The starting design is an 84-residue helical minibinder, and its target is a toxin from Gammaproteobacteria, possibly just one domain of it.

Target: MVNKAYTYSKLAAQDLIDIYLYTAQTWGQKQADIYDTVLERAVILLADSSSLGRTCDDIKTGYRRFEHEHHIIFYRKREKDIFIIRILHKSMDIQQHILS

Starting binder: DEEEEKALEKAKEIAEMFERLRKLISSDSLSEEEKKKLAKKMLEVFADFLADDKLSESVSSKDRKALFRALAKVFLLFEEKKKQ

A model of the two together, with the target as the first chain:
Amino acid sequence: MVNKAYTYSKLAAQDLIDIYLYTAQTWGQKQADIYDTVLERAVILLADSSSLGRTCDDIKTGYRRFEHEHHIIFYRKREKDIFIIRILHKSMDIQQHILS
Amino acid sequence: DEEEEKALEKAKEIAEMFERLRKLISSDSLSEEEKKKLAKKMLEVFADFLADDKLSESVSSKDRKALFRALAKVFLLFEEKKKQ
Repeated sequence: MVNKAYTYSKLAAQDLIDIYLYTAQTWGQKQADIYDTVLERAVILLADSSSLGRTCDDIKTGYRRFEHEHHIIFYRKREKDIFIIRILHKSMDIQQHILS
Repeated sequence: DEEEEKALEKAKEIAEMFERLRKLISSDSLSEEEKKKLAKKMLEVFADFLADDKLSESVSSKDRKALFRALAKVFLLFEEKKKQ
């Protein structure tokens, strides 16, 4: 129905799946569904207001980051959408996981 | 319109694949390595679907959640068996 204004990279899609499976294993599928909805709404919010995330050119030029709950959404703006680069847990070594 | 129909067909194929693999993985006919390979392939197919902006654009949030639930049922079975 609504035009999609965001795109997941392959790695970000894998991140999303990993988050769902971890949450489902740890707290059950009901909580995993809730958290997936929370993350999806955050991504939609960023697509609507792409400047909400802080710039993080120190990681890579043009990248932005938005902290939401236990994860950081890394994205960049493209001509017609935002491109979700990674969705990483706050405790992860960001350089190791983004720059590879 | 054509992209929407293809996206719904792909989502149905993925859901059917998850269900068939869940039944195979629950059986005694597969080794742990075979189950691992199937689970890895399922994750790859689903990740490709989520990253395909044309296909995933046409899938409702409800259908997306159904796919995640189906995947989790398969994977939770694997995780529990590995810990024993």

The binder lays helices 2 and 4 against a mostly helical face of the toxin. Its hydrophobic side chains gather around target Ile17, Tyr20 and Leu21, flanked by salt bridges to Lys10, Asp33, Asp36 and Glu40, while helix 3 reaches toward the target's N-terminal strand. Every structure and outcome here is computed, and none is measured in an assay.

Each round substitutes binder residues in the incumbent, the best design so far, and is judged against it.

## Round 1: Leu50

Problem: Is Leu50 to Lys deleterious to binding?

Solution: Yes, it is predicted to be severely deleterious. Leu50, in helix 2, rests against target Ala13 and Ile17, and the lysine variant cannot be placed reliably. Burying a charge against that nonpolar patch is probably too costly.

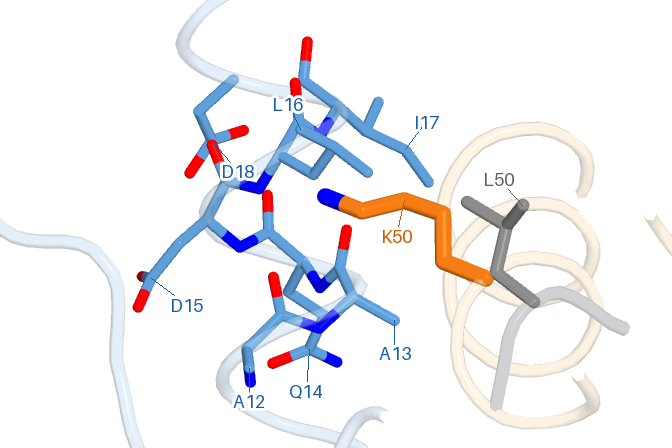
Leu50 to Lys, laid onto the earlier pose beside target Ala13 and Ile17, with the old side chain gray, the new one orange and target residues blue. In every panel, a dashed line is a polar contact in that particular model; the description keeps to bonds found in a majority of the models.

## Round 2: Phe68, Lys73, Glu79

Problem: What's the verdict on Phe68 to Glu, Lys73 to Val and Glu79 to Lys?

Solution: Unfavourable, with far weaker predicted binding and no dependable pose. All three sit in helix 4. Phe68 covers target Leu16, Ile17 and Tyr20, whereas Lys73 and Glu79 only graze Gln29 and Gln25. A carboxylate in the hydrophobic centre is the likeliest cause, though it is not tested alone.

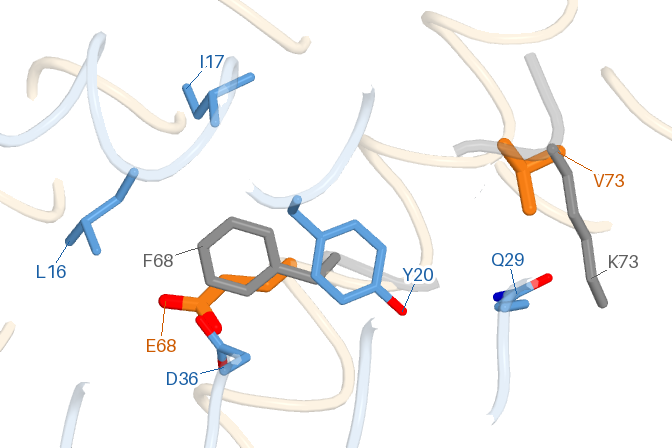
Phe68 to Glu and Lys73 to Val, with target Leu16, Ile17, Tyr20 and Gln29.

## Round 3: Arg69

Problem: How would Arg69 to Lys change engagement with the target?

Solution: It weakens predicted engagement. Lysine keeps the salt bridge to target Asp33 and the backbone hydrogen bond to Gln29, but no longer lies against Gln29. Charge alone seems insufficient at this helix 4 position, where arginine's broad guanidinium group offers more surface.

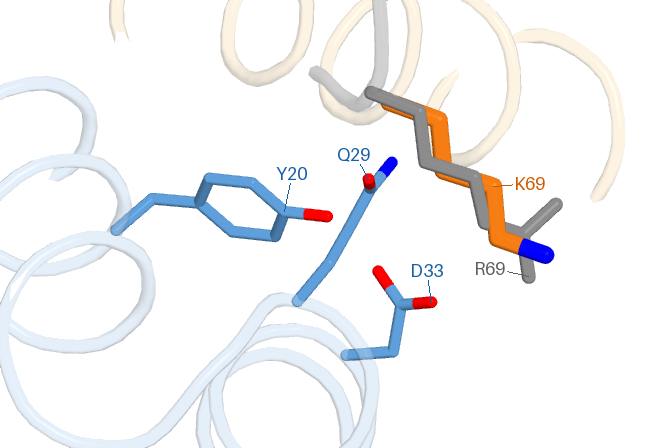
Arg69 to Lys, near target Gln29 and Asp33.

## Round 4: Phe46

Problem: Would Phe46 to Trp make the binder better?

Solution: Probably not; it looks far worse in the prediction. Phe46, in helix 2, leans on target Ile17, and with tryptophan no convincing complex emerges. Both are hydrophobic, so the larger ring may simply not fit.

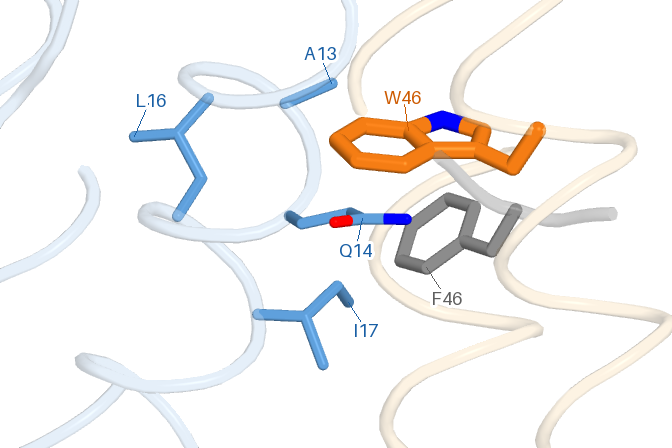
Phe46 to Trp, near target Ala13 and Ile17.

## Round 5: Glu44

Problem: Any binding penalty from Glu44 to Ser?

Solution: None is predicted, and no bonus either. Serine gives up the salt bridge to target Lys10, and binder Leu76 slips off Gln25. The bridge appears dispensable, perhaps because binder Asp48 also pairs with Lys10. The incumbent stays.

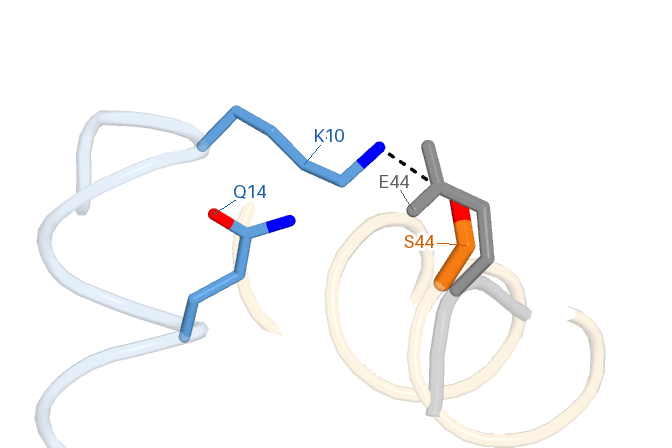
Glu44 to Ser, with target Lys10 and Gln14.

## Round 6: Ala15

Problem: Is Ala15 to Leu deleterious to binding?

Solution: No, it is predicted to be advantageous, and the variant becomes the incumbent. Neither residue at this helix 1 position makes steady contact with the target, and binder Ser56 loses its hydrogen bond to target Lys4. The contacts don't explain the gain; leucine might firm up the binder's own fold.

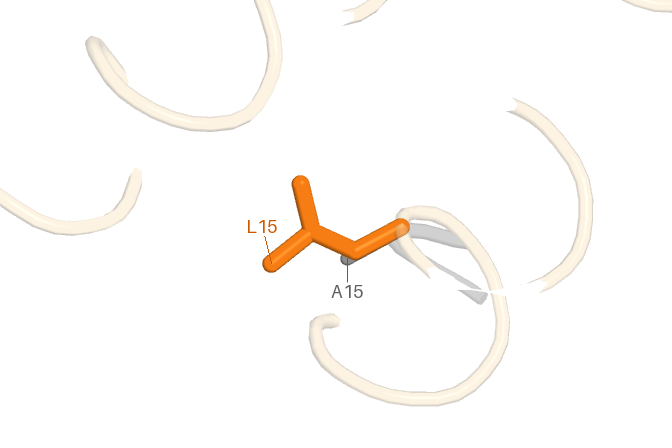
Ala15 to Leu, with no target residue close enough to draw.

## Round 7: Leu43, Phe68

Problem: What's the verdict on Leu43 to Ile with Phe68 to Leu?

Solution: Unfavourable, with weaker modelled binding. In helix 2, Ile43 settles onto target Ile17, which Leu43 only brushed. Leu68 holds Ile17 and Tyr20 but no longer reaches Leu16, and binder Leu71 loses Leu21. Thinner hydrophobic coverage may be the cost, but neither substitution is isolated.

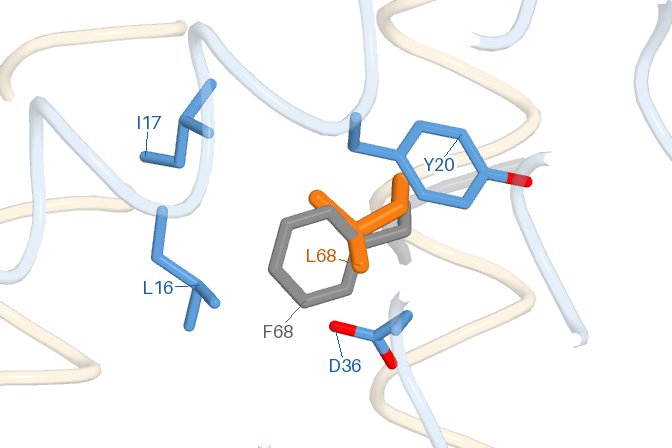
Phe68 to Leu, among target Leu16, Ile17 and Tyr20.

## Round 8: Phe75, Glu79

Problem: How would Phe75 to Leu with Glu79 to Phe change engagement?

Solution: It greatly weakens predicted engagement. Leu75 scarcely reaches target Leu21, which Phe75 covered. Phe79 meets Leu21 instead, giving up glutamate's hydrogen bond to Gln25. Farther along helix 4, Ser61 loses its hydrogen bond to target Glu40 and Arg64 its salt bridge to Asp36. Despite new contacts elsewhere, moving the ring one turn along seems to unsettle the helix's seating.

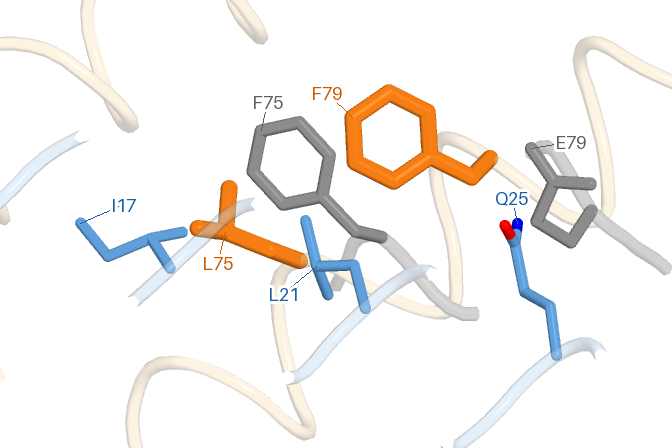
Phe75 to Leu and Glu79 to Phe, with the old binder laid onto the new pose near target Ile17, Leu21 and Gln25.

## Round 9: Lys65, Glu79

Problem: Would Lys65 to Ile with Glu79 to Leu make the binder better?

Solution: Probably not; the prediction is far worse, with no settled pose. Lys65, in helix 4, lies against target Asp33, forms a salt bridge with Asp36 and hydrogen bonds to Thr37, while Glu79 bonds to Gln25. The new side chains can supply none of those bonds, and isoleucine looks especially ill suited to an acidic patch.

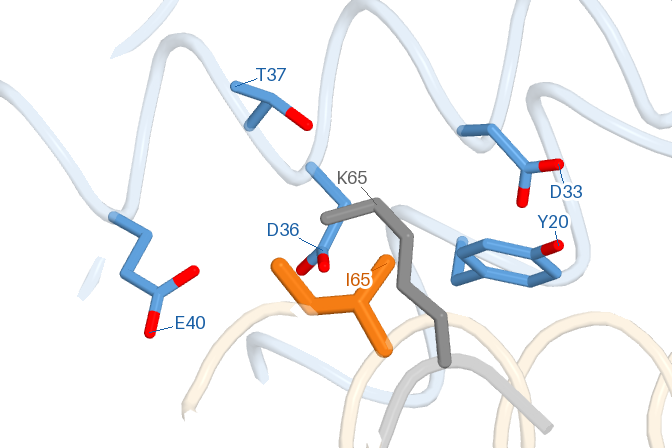
Lys65 to Ile, laid onto the earlier pose near target Asp33, Asp36 and Thr37.

## Round 10: Leu43, Phe46, Arg64

Problem: Any binding penalty from Leu43 to Ile, Phe46 to Leu and Arg64 to Lys?

Solution: None; it's a predicted bonus, and all three enter the incumbent. Ile43 now sits against target Ile17 and Leu21, and the smaller Leu46 retains Ile17. In helix 4, Lys64 drops arginine's salt bridges to Asp36 and Glu40 and just grazes Tyr6. A snugger hydrophobic fit may outweigh that loss, but the credit cannot be divided.

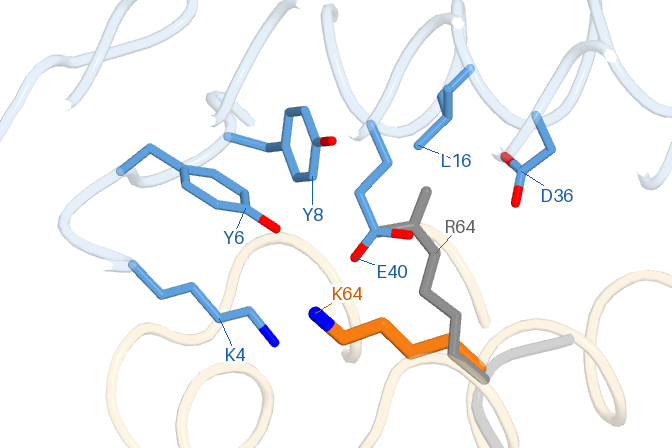
Arg64 to Lys, with target Tyr6, Asp36 and Glu40.

## Round 11: Glu44, Leu50, Glu79

Problem: Is combining Glu44 to Leu, Leu50 to Thr and Glu79 to Ala deleterious?

Solution: Yes, predicted binding is much weaker, and the pose becomes uncertain. In the incumbent, Glu44 only skims target Lys10 and Gln14, and Glu79 touches Gln25. Suspicion falls on the shorter, more polar Thr50, which would cover Ala13 and Ile17 poorly. That agrees with round 1, without being proven.

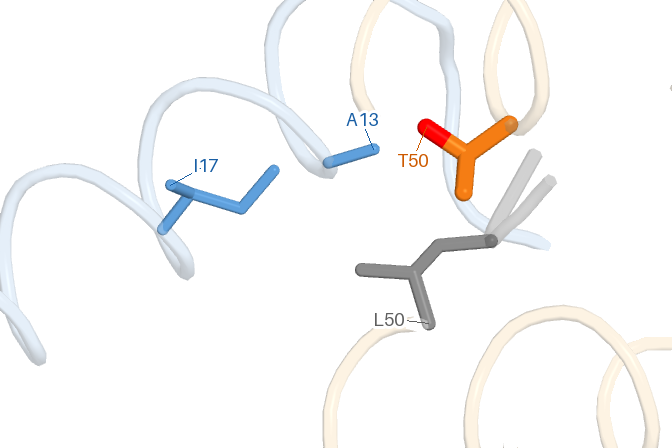
Leu50 to Thr, beside target Ala13 and Ile17.

## Round 12: Asp53, Lys65

Problem: What's the verdict on Asp53 to Met with Lys65 to Gln?

Solution: Neutral. Predicted binding is about the same, so neither is kept. Met53, in helix 3, still touches target Thr7 but loses the hydrogen bond. Gln65 trades the salt bridge for hydrogen bonds to Asp36 and the Asp33 backbone, while still bonding to Thr37. Set beside round 9, this suggests position 65 needs hydrogen bonding more than charge.

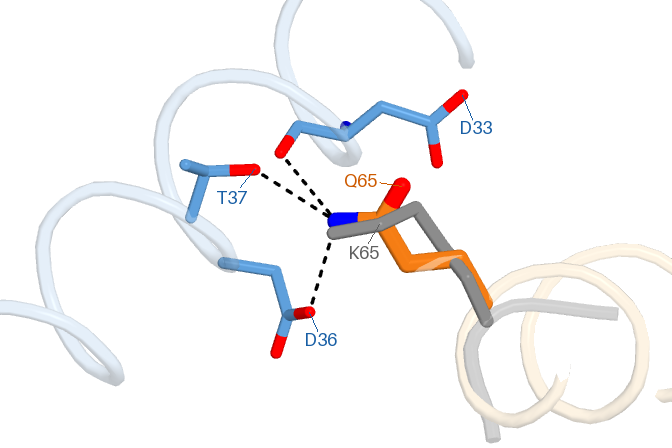
Lys65 to Gln, with target Asp33, Asp36 and Thr37.

## Round 13: Glu4, Glu57

Problem: How would Glu4 to Arg with Glu57 to His change engagement?

Solution: It strengthens predicted engagement, and both join the incumbent. Position 4, in helix 1, has no steady target contact before or after. Glu57, in helix 3, has none in the outgoing incumbent either, but histidine rests against target Tyr6 and hydrogen bonds to its backbone. This hold on the strand is a plausible explanation, although Arg4 may contribute.

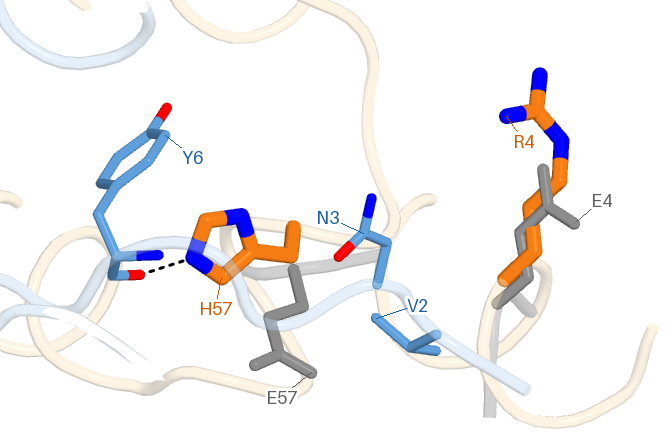
Glu57 to His and Glu4 to Arg, with target Val2, Asn3 and Tyr6.

## Round 14: Lys41

Problem: Would Lys41 to Glu make the binder better?

Solution: Probably not; the prediction looks unchanged, and the incumbent stays. This helix 2 position makes no lasting target contact with either charge. Nearby, binder Glu44 gains bonds to target Lys10 and Gln14 while Ala47 loses Gln14, to no evident net effect.

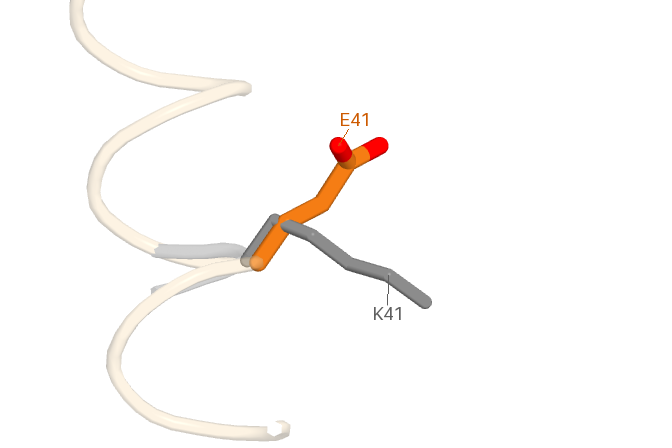
Lys41 to Glu, with no target residue near enough to show.

## Round 15: Ser56, Glu79

Problem: Any binding penalty from Ser56 to Ala with Glu79 to Leu?

Solution: None is predicted, nor any bonus, and neither is adopted. Position 56, in helix 3, has no steady target contact either way. Leu79 stays against target Gln25 without the hydrogen bond. That tolerance points toward Ile65 as the trouble in round 9, though the surrounding design has since changed.

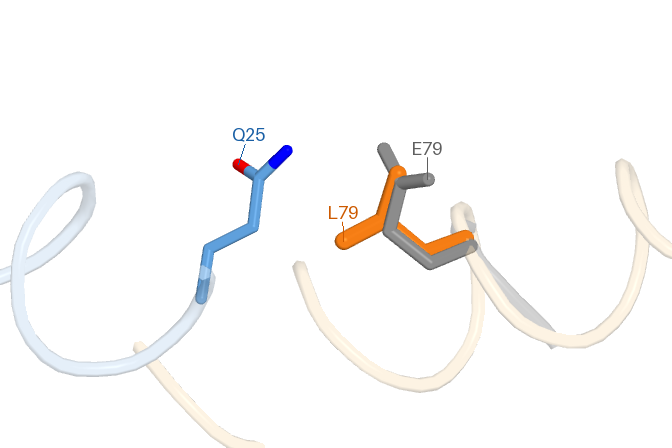
Glu79 to Leu, beside target Gln25.

## Round 16: Glu3, Phe68

Problem: Is Glu3 to Met with Phe68 to Leu deleterious?

Solution: No, it is predicted to be neutral, and the incumbent stands. Position 3, in helix 1, stays off the interface. Leu68 keeps target Ile17 and Tyr20 but gives up Leu16 and Asp36. Leucine here also appears in round 7's setback, so its effect may depend on the rest of the binder.

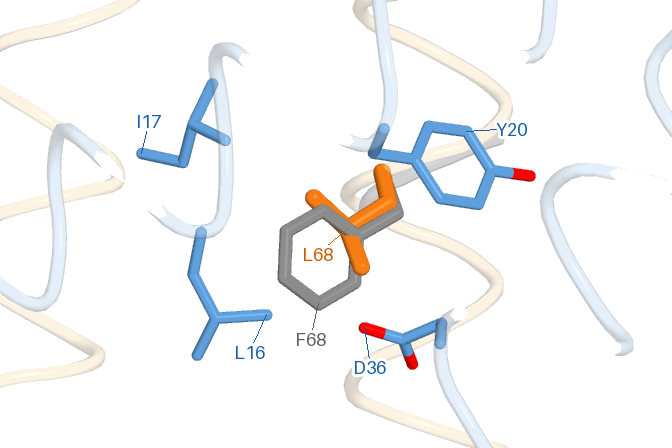
Phe68 to Leu, with target Leu16, Ile17, Tyr20 and Asp36.

## What this target wants

The best design comes from round 13 and carries Glu4 to Arg, Ala15 to Leu, Leu43 to Ile, Phe46 to Leu, Glu57 to His and Arg64 to Lys. It is predicted to bind far better than the start, with a confidently modelled interface.

Final binder: DEEREKALEKAKEILEMFERLRKLISSDSLSEEEKKKLAKKMIEVLADFLADDKLSHSVSSKDKKALFRALAKVFLLFEEKKKQ

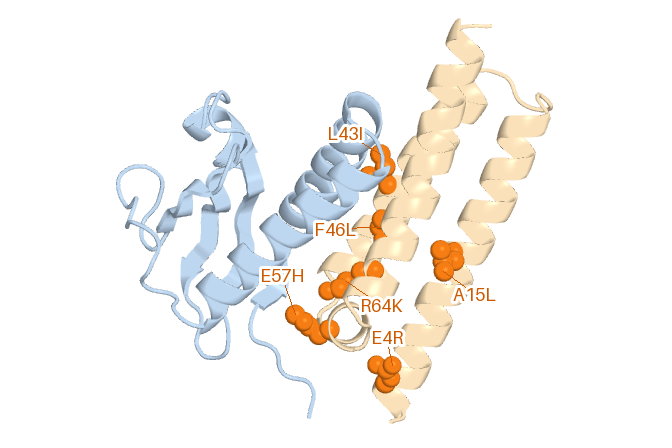
The whole final complex, with the target pale blue, the binder pale orange and side chains that differ from the start as orange spheres.

The predictions favor well-fitted hydrophobic side chains over target Ala13, Leu16, Ile17, Tyr20 and Leu21. Binder Ile43, Leu46, Leu50, Phe68, Leu71 and Phe75 supply them, with leucine sometimes tolerated at 68.

Around that centre, they favor arginine at binder position 69 against target Gln29 and Asp33, and a long hydrogen-bond donor, lysine or glutamine, at 65 facing Asp36 and Thr37. Binder His57 appears useful against target Tyr6. The final model also pairs binder Asp48 with target Lys10 and binder Lys64 with Glu40, while the polar bonds from positions 44, 53 and 79 look expendable.

The predictions argue against lysine at 50, tryptophan at 46, lysine at 69 and shifting the aromatic ring from 75 to 79. With less certainty, since these come with other substitutions, they also disfavor threonine at 50, glutamate at 68 and isoleucine at 65.